Q: The target is a reactive intermediate/imine deaminase from Actinomycetes: MISLETFGRTIAPPVNPYSHAARRGRILAVAGQVGIDPRTEEMVPGGADAQAERALLNMQAVLTEADASFEDVIMMRIYLADLADFAAVNKVYTQFFREPFPARTTVGVQLPGDLLVELDALAVLGV

The starting antibody Fv, numbered sequentially along each chain, is: VH: QVQLVESGGGLVKPGGSLRLSCAASGFTFSDPSMNWVRQAPGKGLEWVGRIHKKLRGYTTDHAAPVKGRFAISRDDSENTLYLQMNSLKTEDTAVYYCTTVVVRPTDGTYIQHPVWGQGTMVTVSS VL: DIQMTQSPSSLSASVGDRVTITCRAGQSVIYSLNWYQQKPGKAPKLLIYAVDDLQSGVPSRFSGSGSGTDFTLTISSLQREDFATYYCQQRASGWSFGGGTKVEIK

Predicted structure:
Amino acid sequence: MISLETFGRTIAPPVNPYSHAARRGRILAVAGQVGIDPRTEEMVPGGADAQAERALLNMQAVLTEADASFEDVIMMRIYLADLADFAAVNKVYTQFFREPFPARTTVGVQLPGDLLVELDALAVLGV
Amino acid sequence: QVQLVESGGGLVKPGGSLRLSCAASGFTFSDPSMNWVRQAPGKGLEWVGRIHKKLRGYTTDHAAPVKGRFAISRDDSENTLYLQMNSLKTEDTAVYYCTTVVVRPTDGTYIQHPVWGQGTMVTVSS
Amino acid sequence: DIQMTQSPSSLSASVGDRVTITCRAGQSVIYSLNWYQQKPGKAPKLLIYAVDDLQSGVPSRFSGSGSGTDFTLTISSLQREDFATYYCQQRASGWSFGGGTKVEIK
């Protein structure tokens, strides 16, 4: 059994029982990232696109810590508090991904507090 | 036939109160946040505030000039948005619009459909 | 509230002219920027959302560009039906509109 390796040292530590990312073998799962600035531990100002940009930067930091990049991601999930924010969030998303795109699901959900967006990822490494 | 229709405008003296209604049809009213926008005669558009959907706790935001004087509410069972205006000032004279964005799924994406009412006139004059 | 500075406040143009309207946000709105057209006595009509995405039914002569704080609406070849007032709008922190640009027939 390959040991579970965890990541997330470069962003704020979780306050609940989870890791920002975990790997077993070549499979890396990245927990939902949100628009909280890891230096201030506060939600970034602005709308869903500002939060999406921060969340993707946080994901990028976690991927980099795991010696990975967005190119290794095979599945993205986007959770929106309001689907009216889809176009703006999608435009931010295209600044971090290029062809070929990973699989993706986007849905409207209830998010806690002032969260407007959350994203998670599944990656496969070393191919 | 997505539609928003404002009503309740009229003439009111400074310091008075007025309640506007916005009747919605042709979409699931509980889905979107709802906004009020006003336009003084011959002037530009000014956001008044919004009320979020039930899933967002019906929380409200207001523009600074009306904060504390105006209150936004909604009745999802009656498909109606309200604007309660208190302590009215002459600078509140405007056409008041309700507006929202209806989002519809289509092949692999979401398409937005903006909706505006025709407006209702509020005149604050002594 | 994010201040939106729109320029010019009015312009005169002829059919076929290229028209450019600018909008500056007081702080970054990234891509949360829309453009509206309004004709006298009518509610505003959304033209462009998310900086450069054309609303359904809007002619391709309309285009948007920019990011962050500086944004532009361009009408590549002005038509008679395009004489109207145009507003930018941010949706990053509440809503706010620019002061408007009235495009008049020359």

A: All structures and outcomes here come from computational prediction, not from laboratory measurement.

Q: With H: and L: marking the binder's heavy and light chains, and target residues unprefixed, does H:L55F help or hurt?

A: Neither, by prediction. In CDR-H2, phenylalanine rests against Q110 as leucine does, with no apparent benefit from the ring. The starting design remains the parent.

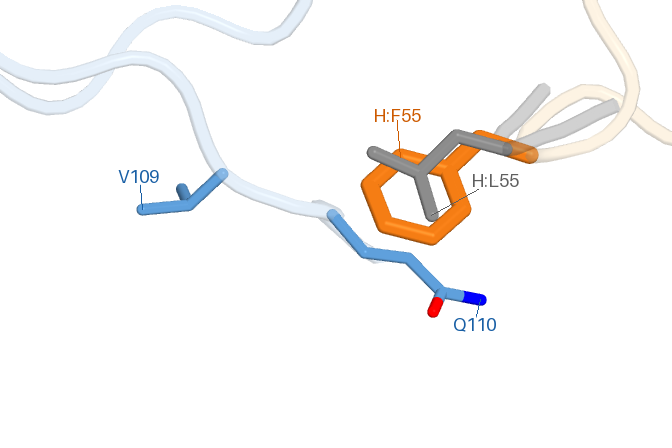
H:L55F beside V109 and Q110, with the old side chain gray, the new one orange and target residues blue. Only one of the repeated predictions is pictured each time, with dashes for its possible hydrogen bonds; the text counts only contacts that most of the models share.

Q: How does H:L55Q change affinity for the target?

A: It probably leaves it unchanged. Glutamine only grazes Q110, which suggests that leucine's packing there contributes little. The parent stays.

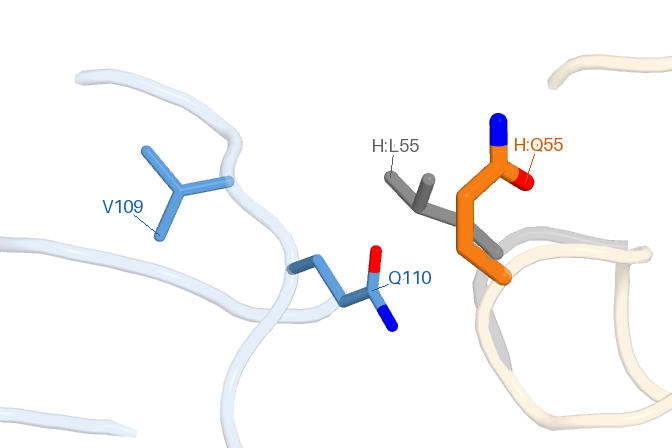
H:L55Q beside V109 and Q110.

Q: Imagine the parent with L:S32E and L:R91Y. How would its affinity compare?

A: It is predicted to be higher, and this becomes the parent. In CDR-L1, serine hydrogen-bonds to D49. Glutamate reaches further, packing against G47, D49 and A88 and hydrogen-bonding to the backbone of A48 and D49. In CDR-L3, tyrosine brushes D85 and A88, where arginine has no stable contact. The added contacts may outweigh repulsion between the glutamate and nearby D49 and D85, but this trial cannot separate the two mutations.

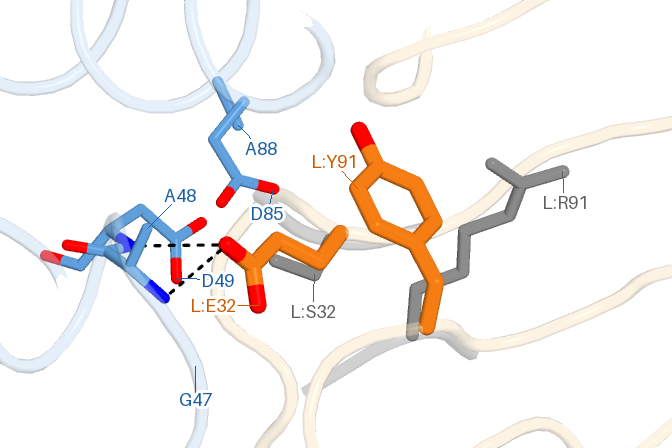
L:S32E and L:R91Y with G47, A48, D49, D85 and A88.

Q: Do H:S33D, L:Y31H and L:A92G together help or hurt?

A: They are predicted to hurt badly, leaving no reliable binding pose. In the parent, H:S33 of CDR-H1 grazes D82, which might repel an aspartate. L:Y31 lies along A88, K91, V92 and Q95, a stretch histidine may cover poorly. L:A92 shares a backbone hydrogen bond with G47, which flexible glycine could loosen. Any of these could be responsible.

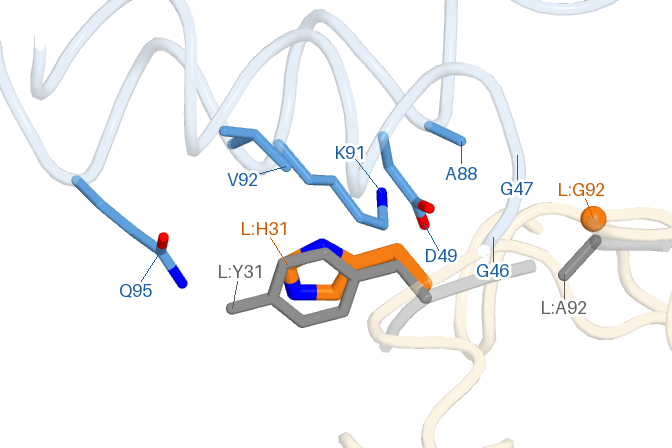
L:Y31H and L:A92G with G47, D49, A88, K91, V92 and Q95.

Q: How do H:L55S and L:E32Y change affinity?

A: They probably lower it sharply, and the complex cannot be modelled with confidence. H:L55 has only a faint contact with Q110, whereas L:E32 hydrogen-bonds to the backbone of A48 and D49. A bulky ring there is the likelier cause, though neither mutation is tested alone.

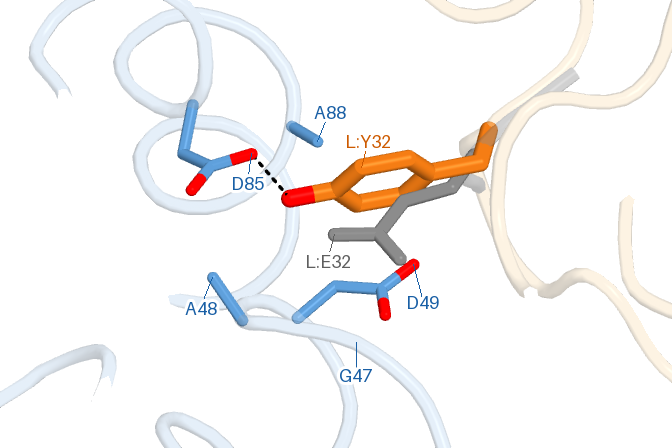
L:E32Y with G47, A48, D49, D85 and A88.

Q: Suppose only H:V101L separates a variant from the parent. How does it compare?

A: Its predicted affinity is lower. In CDR-H3, valine just reaches A84, while leucine packs against it. That extra contact does not explain the loss.

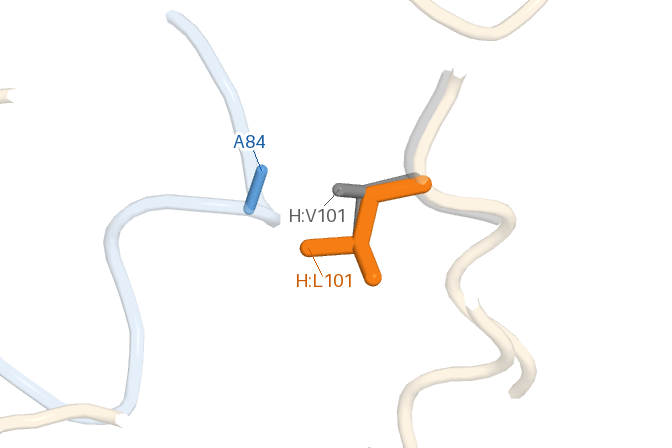
H:V101L beside A84.

Q: Do H:L55M, L:V29L and L:Y49F help or hurt?

A: The prediction is that they hurt. Methionine packs against V109 and Q110, and H:S33 gains a hydrogen bond to D82. Framework residue L:F49 meets A87 as the tyrosine does. However, L:L29 in CDR-L1 loses valine's faint contact with D49, and L:A50 slips off A87. The light-chain losses may outweigh the gains, with no single mutation clearly responsible.

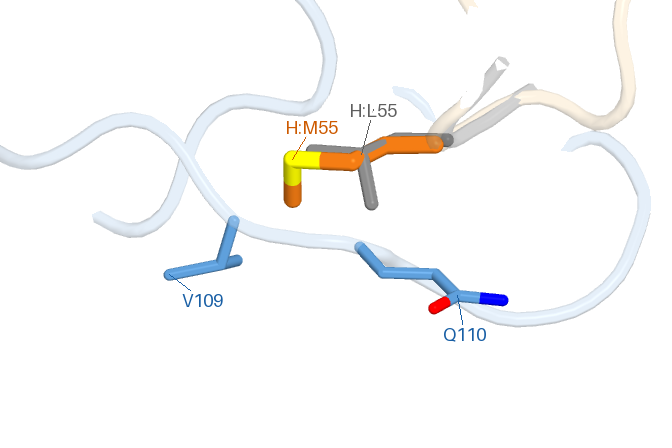
H:L55M beside V109 and Q110.

Q: What does H:Y110F do to affinity?

A: It probably changes little, so the parent stays. This CDR-H3 ring still packs against L83, F86 and T106, but loses its hydrogen bond to the T106 backbone. Covering that largely hydrophobic patch seems to matter more than the hydroxyl.

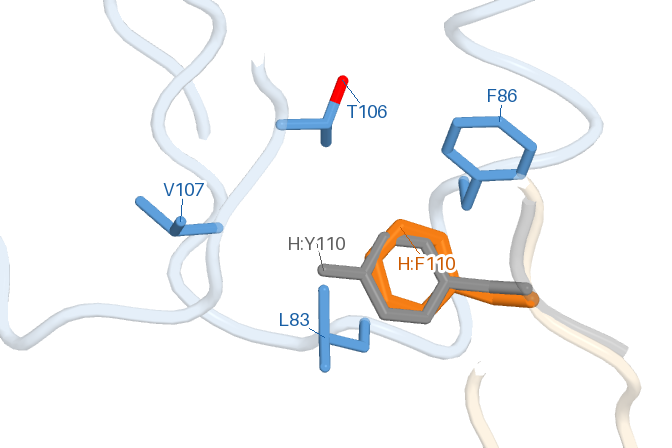
H:Y110F with L83, F86, T106 and V107.

Q: Picture the parent with H:L55D and H:V103F. How would it compare?

A: Predicted affinity is far lower, with no dependable pose. H:V103 in CDR-H3 sits against L83 and A84, where phenylalanine may not fit. Aspartate also brings a charge near Q110, and the two effects cannot be separated.

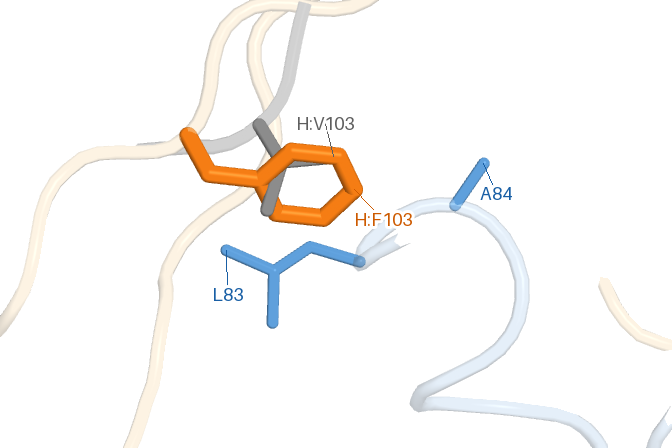
H:V103F beside L83 and A84.

Q: Does L:I30L help or hurt?

A: It is predicted to help, and is carried forward. Both side chains pack against D49 and A50 from CDR-L1, so the contacts do not explain the gain. Leucine branches further from the backbone and may settle more comfortably.

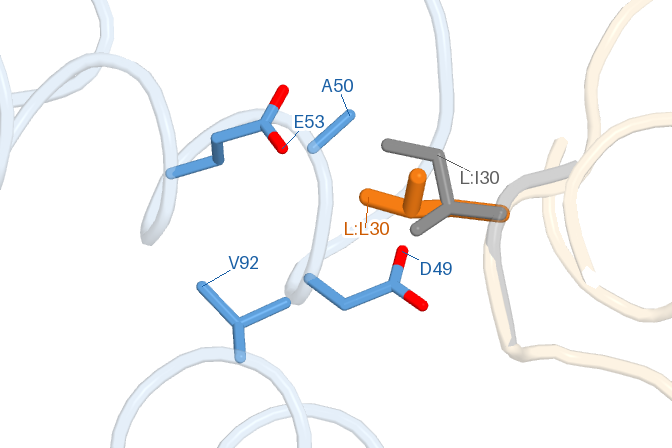
L:I30L with D49, A50, E53 and V92.

Q: How does L:Y91T change affinity?

A: It probably leaves it about the same. Threonine gives up tyrosine's light contacts with D85 and A88, while L:L30 picks up V92 and L:Y31 loses A88. The ring at L:91 appears dispensable, though the parent keeps it.

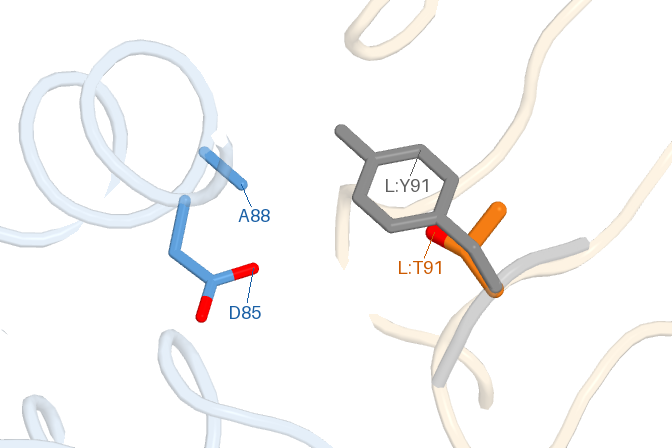
L:Y91T beside D85 and A88.

Q: Imagine changing only L:A50R. How would affinity compare with the parent's?

A: It is predicted to be far lower, and no convincing pose emerges. This CDR-L2 alanine packs against A87 and K91. Arginine probably crowds the helix and puts a positive charge beside K91.

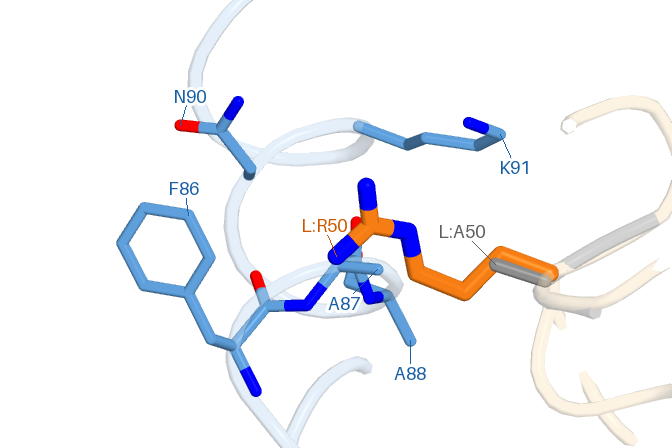
L:A50R laid onto the parent's pose, with F86, A87, A88, N90 and K91.

Q: Does L:Y31Q help or hurt?

A: It hurts, according to the prediction. Glutamine keeps the backbone hydrogen bond to D49 and the packing against A88 and K91, but loses V92. Tyrosine's broad ring seems to cover this helix face better.

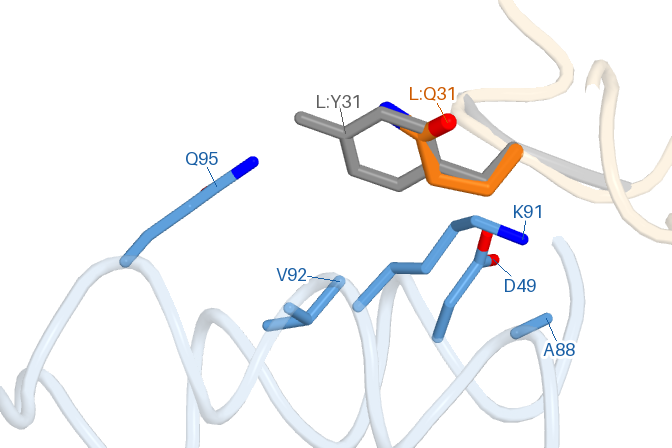
L:Y31Q with D49, A88, K91, V92 and Q95.

Q: How do H:Y110R, L:Y31R and L:Y49L affect affinity?

A: They probably lower it greatly, and the binder has no trustworthy placement. Three rings go at once: H:Y110 from L83, F86 and T106, L:Y31 from A88, K91 and V92, and L:Y49 from A87. Arginine is likely a poor match for either the hydrophobic patch or the neighborhood of K91, but each mutation's share is unknown.

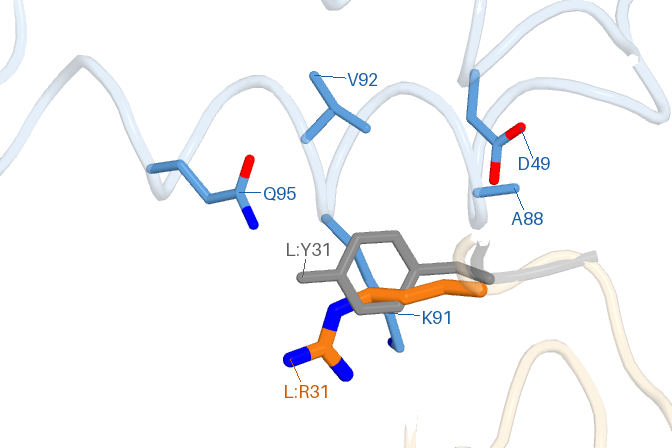
L:Y31R laid onto the parent's pose, with D49, A88, K91, V92 and Q95.

Q: Suppose the sole difference is L:Y31S. How does that variant compare?

A: Its expected affinity is lower. Serine retains the backbone hydrogen bond to D49 and contact with K91, but reaches neither A88 nor V92. As with glutamine, the loss probably reflects poorer coverage of the helix.

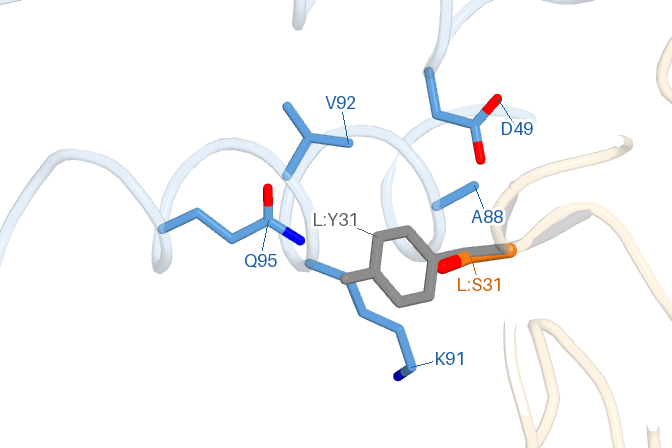
L:Y31S with D49, A88, K91, V92 and Q95.

Q: Do H:L55S, L:V29H and L:A92S help or hurt?

A: Together they are predicted to hurt. H:S55 still meets Q110, and L:H29 packs against and hydrogen-bonds to E53. L:S92 keeps the backbone bond to G47 and adds hydrogen bonds to G47 and D49. L:Y31 also gains packing against D49, but L:L30 leaves D49 and A50, and L:E32 leaves G47. The new polar contacts may come at the cost of CDR-L1's fit.

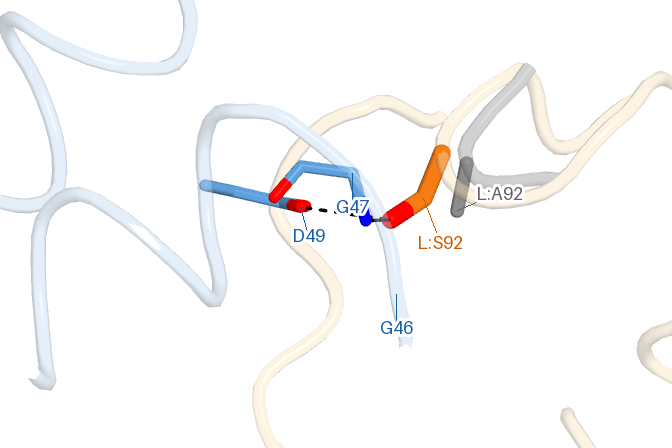
L:A92S with G46, G47 and D49.

Q: How do H:L55T, H:Q112P and H:P114Y change affinity?

A: They probably raise it, and all three are kept. Threonine packs against Q110 as leucine does. In CDR-H3, H:P112 loses glutamine's slight contact with A84, and neither residue at H:114 has a lasting target contact. Nearby H:T109 now packs against F86, so the mutations may reshape the loop, though none can be credited alone.

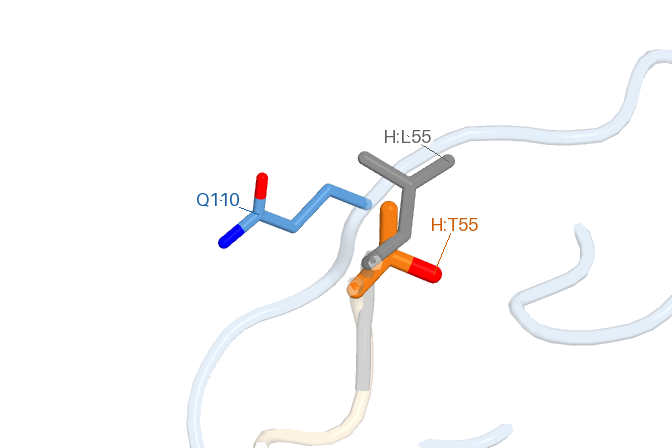
H:L55T beside Q110.

Q: Which design is best overall?

A: The one carrying H:L55T, H:Q112P, H:P114Y, L:I30L, L:S32E and L:R91Y. It has a confidently modelled interface and is predicted to bind far better than the start: VH: QVQLVESGGGLVKPGGSLRLSCAASGFTFSDPSMNWVRQAPGKGLEWVGRIHKKTRGYTTDHAAPVKGRFAISRDDSENTLYLQMNSLKTEDTAVYYCTTVVVRPTDGTYIPHYVWGQGTMVTVSS VL: DIQMTQSPSSLSASVGDRVTITCRAGQSVLYELNWYQQKPGKAPKLLIYAVDDLQSGVPSRFSGSGSGTDFTLTISSLQREDFATYYCQQYASGWSFGGGTKVEIK

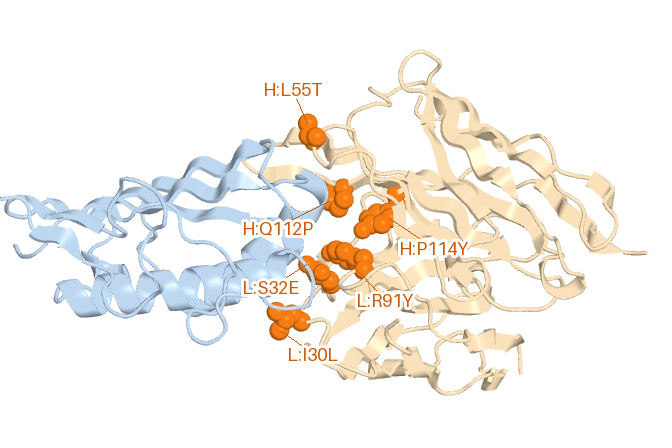
The final complex, with the target pale blue, the binder pale orange and side chains that differ from the start as orange spheres.

Q: What does this target want from a binder?

A: The predictions favor a close fit of CDR-L1 around G47 to A50 and the neighboring helix. That means leucine at L:30, tyrosine at L:31 across A88, K91 and V92, and glutamate at L:32, although the glutamate is never tested alone. L:A92 adds a backbone hydrogen bond to G47.

Near A87 and K91, they favor a small residue at L:50. The best design also retains L:Y49 against A87 and two salt bridges to K91, from L:D52 and L:D53.

On the heavy chain, tyrosine or phenylalanine at H:110 suits L83, F86 and T106. Compact valines at H:101 and H:103 cover A84 and L83, H:T109 meets F86, and H:K53 hydrogen-bonds to the A81 backbone. H:55 and L:91 are more forgiving.

The predictions disfavor arginine at L:50, glutamine or serine at L:31 and leucine at H:101. Large rings at L:32 or H:103 are suspect, though seen only in combinations, as are new hydrogen bonds that come with lost CDR-L1 packing.